# A nanobody against a PemK-like toxin

The target was a PemK-like, MazF-like toxin of a type II toxin-antitoxin system from Haloferacales.

Target sequence: MLLEQGAIIWAVDPFKDNGEGRPWLVIGNSEAPFHGEQYICLALTSKTYHDEALPLREDDYDDAPLSMQSHIMPWSVATIERKDIERYVTAVGRHPLEKALERLGRYIDIDD

Starting nanobody, numbered sequentially along the chain: EVQLVESGGGLVQAGGSLRLSCVASGIIVGLRILAWYRQPPGNERDWVATIMNRKLEYADSVKGRFTVSRDNAKNTLYLQMNSLEPEDTATYYCWDFSLDIWGQGTLVTVSS

Here is the predicted structure of the unmutated complex.
């Protein structure tokens, strides 16, 4: 069984030592090494503190919307291990996923 | 310690119905990504159905006949099996996605 690209999961935050979870957007595709045991993800936040965060609207979800207005942080990349995934929350459609990947691509392009 | 215990298997005639239970301890069923698998005699385990929060997925072979549900008060996952066919004969297991743990299984035999 594999989680699909665009899934929103609740999983341990690897940048926190306290084992707390947070929501993550699965962006990794089936070509990534170890796909299924590890998932490349972007963090979500319910707070808007940066103009580059991408707001999720009700029509961006393929399933029920999140209860709080949420934003994708396209700079906040992590590889999440399957064992650290606590639950599946919902999913987004193709459009918000494409926007997030385009934005991330701008950040990791080669500097002049 | 996390445990999954299946029950409710038995002998049933083709066209009949049966409800399987998976009682969990050490986890909260309502928060987990859980699945039903089955192992026909002499064969490998096959995926049957998955519950991810509000999202339900079914193998094509059982779609429309089987329904997954849960009762959070009893911390129990269910598989309602209707219109049973001899091909549904198997040992049925519940499984936790993240912990990769299985119950001991419950045998379902569907006679012609």
């Amino acid at each position: 069984m594999l989680l699909e690209q665009g899934a929103i999961i609740w999983a341990v935050d690897p940048f926190k030592d306290n084992g707390e979870g947070r929501p993550w957007l699965v962006i990794g595709n089936s070509e990534a090494p170890f796909h299924g045991e590890q998932y490349i993800c972007l963090a979500l936040t319910s707070k808007t503190y940066h103009d580059e965060a991408l707001p999720l609207r009700e029509d961006d979800y393929d399933d029920a919307p999140l209860s709080m207005q949420s934003h994708i942080m396209p700079w906040s990349v992590a590889t999440i291990e399957r064992k650290d995934i606590e639950r599946y929350v919902t999913a987004v459609g193709r459009h918000p996923l494409e926007k997030a990947l385009e934005r991330l691509g701008r950040y990791i392009d080669i500097d002049d | 310690e996390v445990q999954l215990v299946e029950s409710g298997g038995g002998l049933v005639q083709a066209g009949g119905s049966l409800r399987l239970s998976c009682v969990a301890s050490g986890i909260i069923v309502g928060l987990r990504i859980l699945a039903w698998y089955r192992q026909p005699p002499g064969n490998e385990r096959d995926w049957v159905a998955t519950i991810m929060n509000r999202k339900l997925e079914y193998a094509d072979s059982v779609k429309g006949r089987f329904t997954v549900s849960r009762d959070n008060a009893k911390n129990t996952l269910y598989l309602q099996m209707n219109s049973l066919e001899p091909e549904d004969t198997a040992t049925y297991y519940c499984w936790d996605f993240s912990l990769d743990i299985w119950g001991q299984g419950t045998l379902v035999t569907v006679s012609s």

All structures and outcomes here are model predictions, and none was tested by experiment.

## The binder's three loops

The first round made N53F in the binder's CDR2. The starting design had no reliable docking position, so N53 had no known partner. According to the prediction, the variant bound worse than the parent sequence. It too lacked a dependable pose, and the change was dropped.

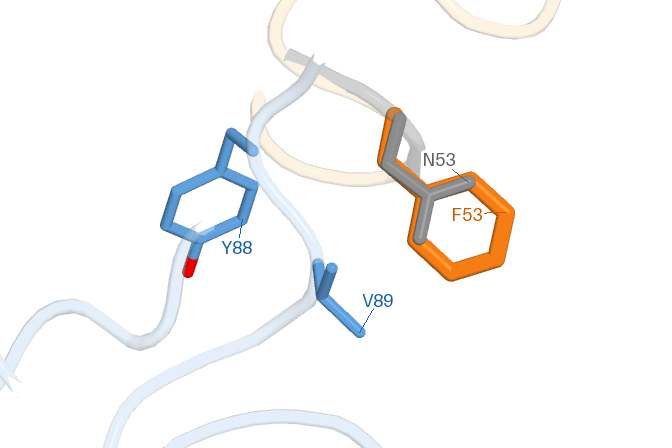
Binder change N53F near target Y88 and V89, with the old side chain gray, the new one orange and target residues blue. Each close-up shows one of several predicted models, with close polar atoms joined by dashes; some don't hold up in repeat predictions, and the text doesn't count them.

M52D+R54I+D100S altered binder residues in CDR2 and CDR3, likewise without established contacts. The combination was a predicted loser for binding. Its placement stayed uncertain, leaving no contacts to explain the result.

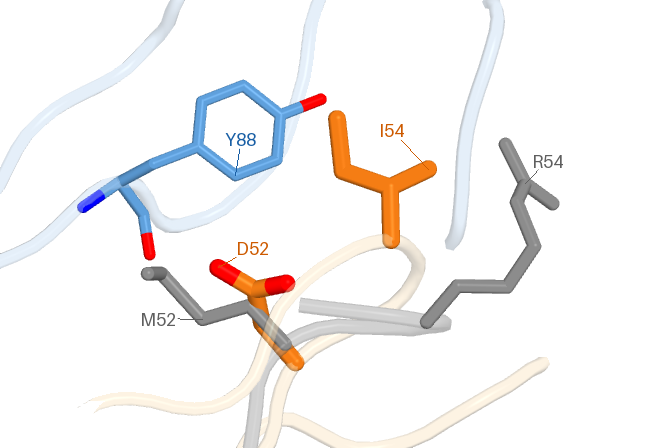
Binder changes M52D and R54I near target Y88, with the old binder laid onto the new pose.

I33M+F97I+S98G changed CDR1 and CDR3 of the same unplaced binder. Relative to the parent sequence, it was expected to bind worse. Again no trustworthy interface emerged.

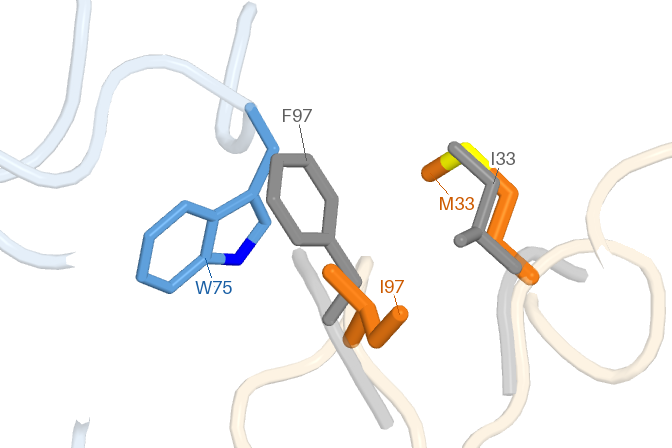
Binder changes F97I and I33M, drawn with target W75.

L31Q+T50H+F97W replaced a residue in each binder loop, none with a defined partner. Predicted binding improved, and this became the parent sequence. Binder Q31 hydrogen-bonded to and lay against target R87, while binder H50 rested on target M1. Binder W97 packed against target M1, L3, Y39, R82 and I85 and hydrogen-bonded to the M1 backbone. Tryptophan offers a broad ring and a hydrogen-bond donor that phenylalanine lacks, plausibly suiting this largely nonpolar patch, though no change was tested alone.

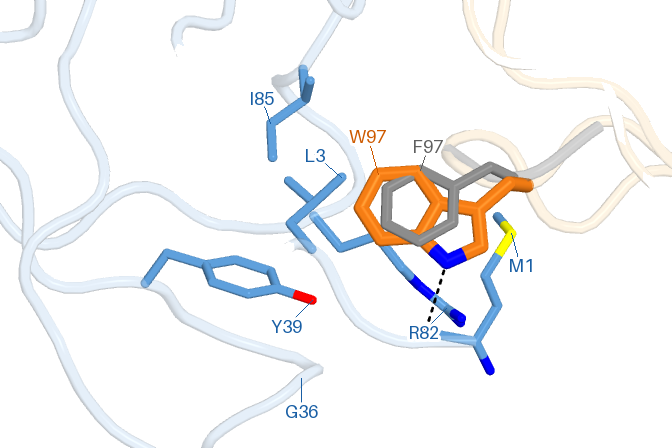
Binder change F97W among target M1, L3, Y39, R82 and I85.

Q31L+W97F reverted the binder residues touching target R87 and the patch around M1, while keeping H50. The model had this variant binding worse than the parent sequence. The defined pose disappeared, suggesting that H50 was insufficient without Q31, W97 or both.

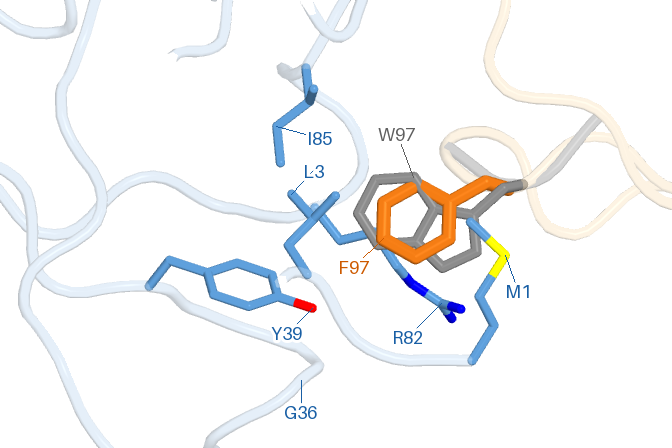
Binder change W97F beside target M1, L3, Y39, R82 and I85.

## The target surface from R82 to V89

K55E+S98N+L99N came next. Binder K55 had formed a salt bridge with target E4, and had packed against and hydrogen-bonded to target Y88. Binder S98 had lain against target R82 and hydrogen-bonded to the I85 backbone, while binder L99 grazed target K83. The set was a heavy loser for predicted binding. No reliable pose remained. Putting a negative charge opposite target E4 was a plausible cause, although the CDR3 changes could have contributed.

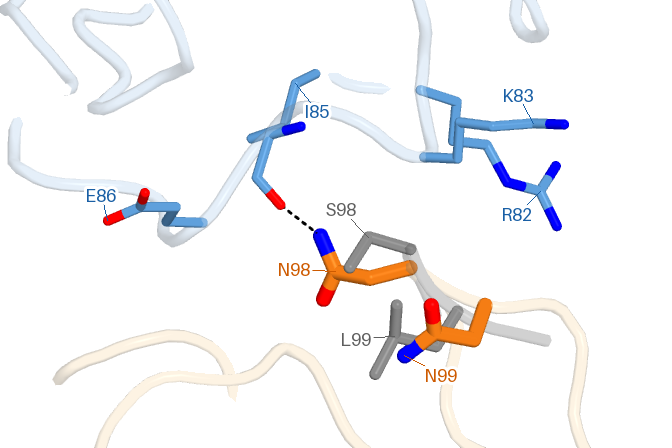
Binder changes S98N and L99N near target R82, K83, I85 and E86.

In R32Q+I33V+D100H, binder R32 had hydrogen-bonded to the target E86 backbone, I33 had packed on target M1 and Y88, and D100 had brushed target R82. Against the parent sequence, the variant was expected to bind far worse. It could not be placed with confidence, perhaps because the shorter residues at 32 and 33 no longer reached their partners.

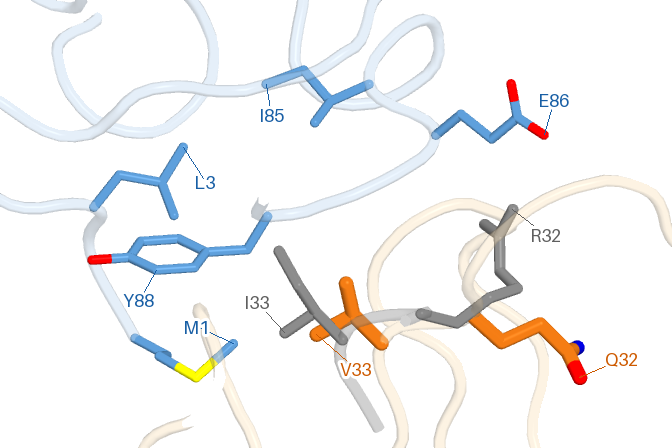
Binder changes I33V and R32Q laid onto the earlier pose, near target M1, E86 and Y88.

I33P changed only the binder isoleucine lying against target M1 and Y88. Computed binding deteriorated sharply, and the pose was lost. Proline restricts the backbone and cannot reproduce isoleucine's branched shape, so either loop geometry or packing may have suffered.

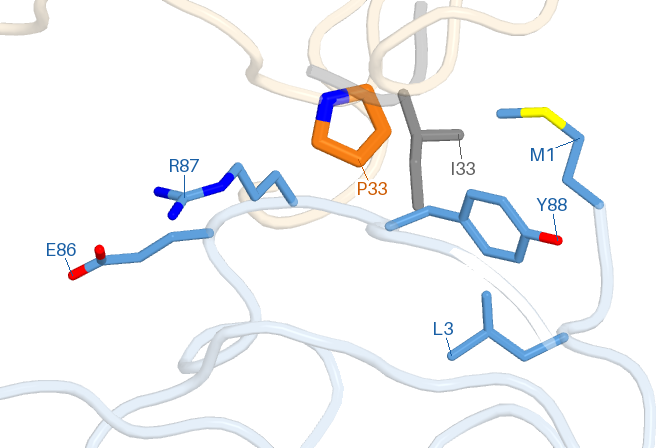
Binder change I33P near target M1, L3 and Y88.

N53G removed the side chain of a binder residue that had packed on target Y88 and hydrogen-bonded to the V89 backbone. According to the prediction, the variant bound better, and it became the parent sequence. G53 only skimmed target Y88, so the contacts did not explain the gain. Glycine may have let CDR2 turn with less strain.

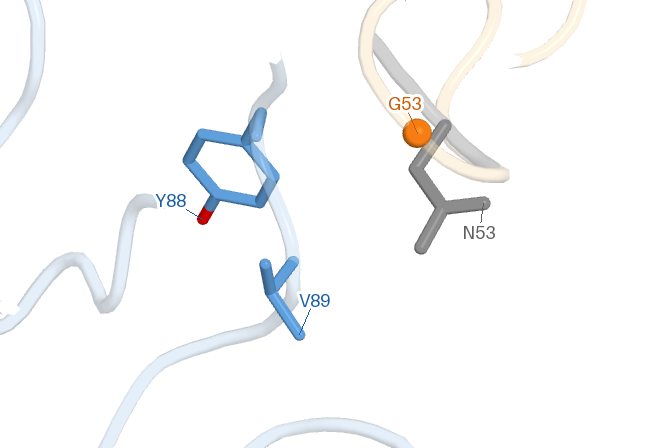
Binder change N53G beside target Y88 and V89.

## CDR1 and CDR2 around target M1 and Y88

R32T+H50N+R54I replaced binder H50, which rested on target M1, and two binder arginines: R32, now just touching target I85 and E86, and R54, grazing target A64. This was a clear predicted loser, by a large margin. No dependable pose survived. Losing the ring against target M1 may have mattered, as may the loss of positive charge facing an acidic target.

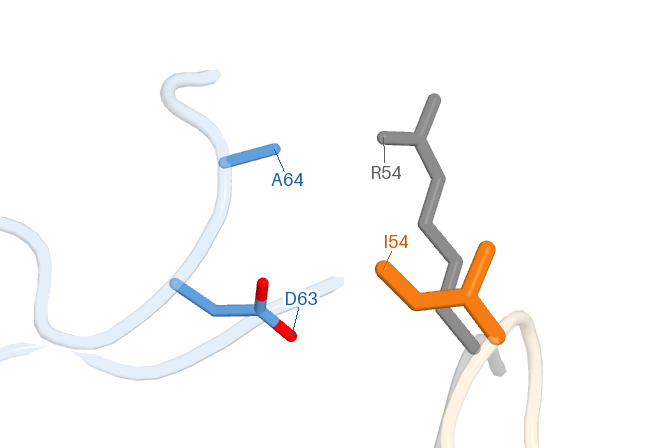
Binder change R54I laid onto the earlier pose, near target D63 and A64.

Q31E+H50Y+G53W altered the binder's contacts with target R87, M1 and Y88, respectively. Relative to the parent sequence, it was predicted to bind worse. Binder Y50 still packed on target M1, now joined by binder M52, but the bulky W53 only brushed target R87, Y88 and V89. Binder E31 sat close to the like charge of target E86, and binder K55 lost its hydrogen bond to target Y88. That repulsion and lost bond probably outweighed the added packing.

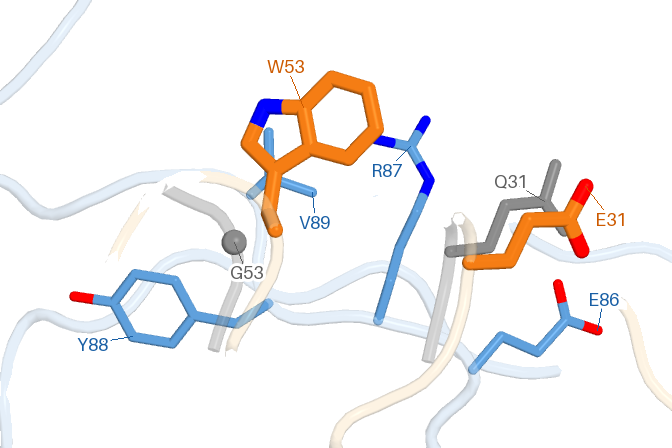
Binder changes Q31E and G53W along target E86, R87, Y88 and V89.

R32Y+H50D revisited the binder arginine near target I85 and E86 and the histidine on target M1. Modelled binding deteriorated greatly, and the docking became uncertain. Aspartate is a poor partner for methionine's nonpolar side chain, but the change at 32 could also have been responsible.

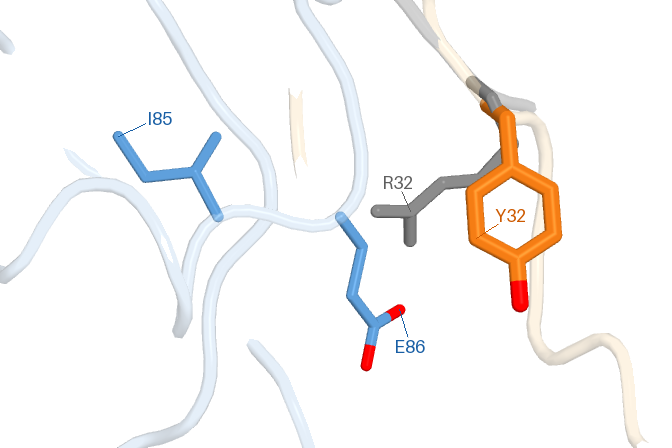
Binder change R32Y near target I85 and E86.

## CDR3 and its neighbours

I33T+S98R changed binder I33, against target M1 and Y88, and binder S98, which lay on target R82 and K83 and hydrogen-bonded to the I85 backbone. The prediction put binding far below that of the parent sequence. The variant had no settled pose. Threonine offered less nonpolar surface, while arginine probably brought bulk and positive charge too near target R82 and K83.

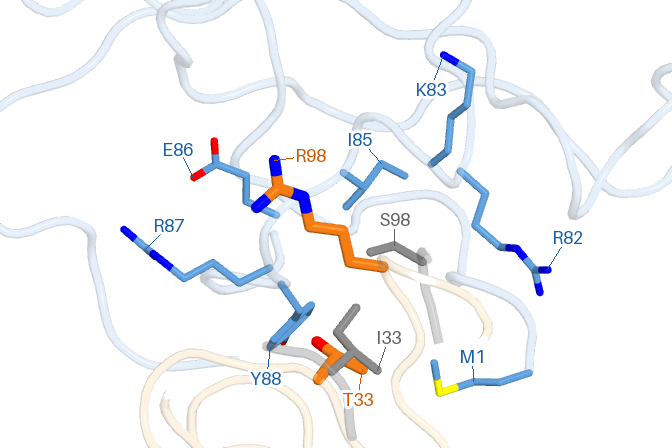
Binder changes S98R and I33T near target M1, R82, K83, I85 and Y88.

I33Y+S98Y put large rings at the same binder sites, facing target M1 and Y88 and target R82, K83 and I85. The pair ranked as a severe loser for predicted binding. The pose again dissolved, suggesting that at least one site lacked room for tyrosine.

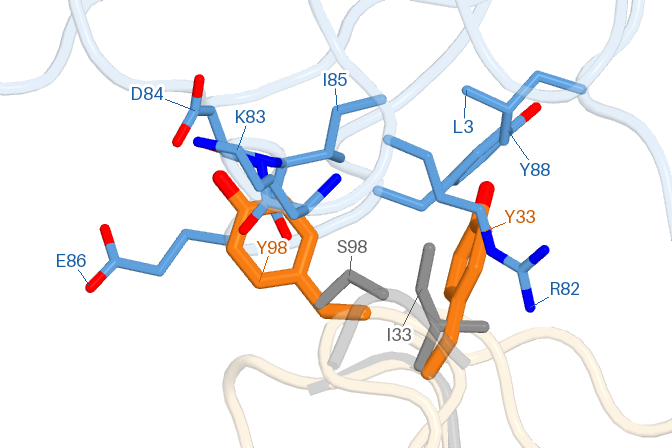
Binder changes S98Y and I33Y laid onto the earlier pose, near target R82, K83, I85 and Y88.

W97F+S98A trimmed the binder tryptophan in the patch around target M1 and the serine bonded to the target I85 backbone. Compared with the parent sequence, it was expected to bind far worse. Binder F97 kept its packing on target M1, L3 and R82 and a backbone hydrogen bond to R82, but lost Y39, I85 and the bond to the M1 backbone. Binder A98 merely packed on target I85. Binder W95 gained contact with target M1, while binder K55 lost its salt bridge to target E4. Removing the indole nitrogen and serine hydroxyl together probably loosened the interface.

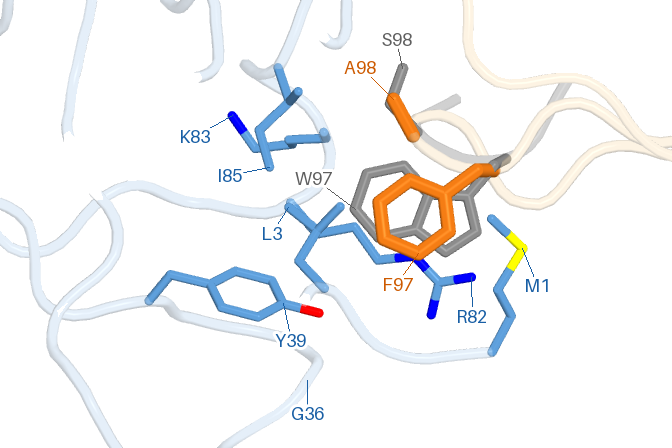
Binder changes W97F and S98A among target M1, L3, Y39, R82, K83 and I85.

G30E+R54Y replaced binder G30, which had no steady partner, and binder R54, which grazed target A64. Predicted binding improved greatly, and both changes were kept. Binder E30 only brushed target R87, and Y54 made no lasting contact. Elsewhere, binder Q31 gained a backbone-to-backbone hydrogen bond with target Y88, and binder S98 traded packing on target R82 for hydrogen bonds to the R82 and K83 backbones. The benefit was probably indirect, through better seating of the loops, and could not be assigned to either change.

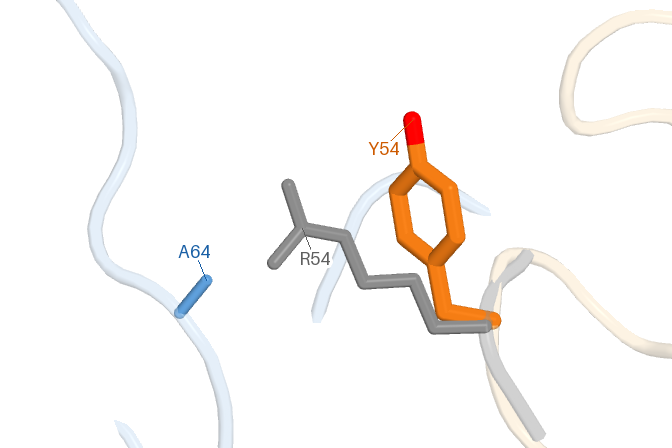
Binder change R54Y near target A64.

## The whole interface

The best design carried G30E+L31Q+T50H+N53G+R54Y+F97W. It was predicted to bind far better than the start, with moderate confidence in its interface.

Final sequence: EVQLVESGGGLVQAGGSLRLSCVASGIIVEQRILAWYRQPPGNERDWVAHIMGYKLEYADSVKGRFTVSRDNAKNTLYLQMNSLEPEDTATYYCWDWSLDIWGQGTLVTVSS

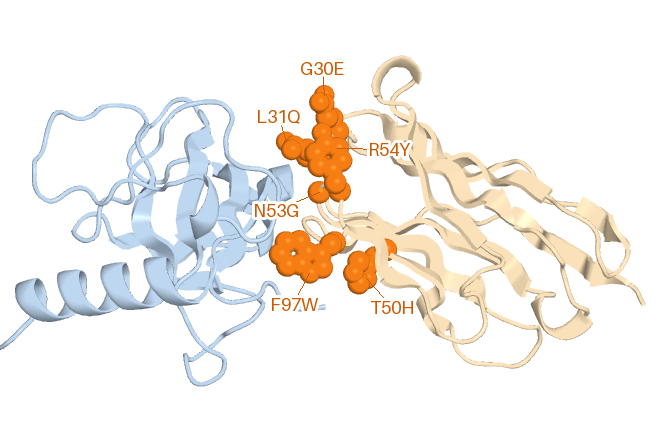
The final complex, with the target pale blue, the binder pale orange and side chains differing from the start as orange spheres.

The predictions favored a binder that covered the target's M1 patch and hydrogen-bonded along the backbone between R82 and Y88. CDR3 did best with tryptophan at 97, against target M1, L3, Y39, R82 and I85, followed by a small hydroxyl-bearing serine at 98 and by L99 on target K83. Binder I33, H50 and M52 supplied packing around target M1 and Y88. Neutral, polar Q31 suited target R87 and Y88, and positive K55 suited target E4. Glycine was preferred at binder 53, and E30 with Y54 helped as a pair despite little direct contact.

The predictions disfavored proline at binder 33. With less certainty, because the changes came in groups, they also argued against other replacements for I33, a smaller ring at 97, bulk at 53 or 98, loss of R32, and acidic residues at 31, 50 or 55.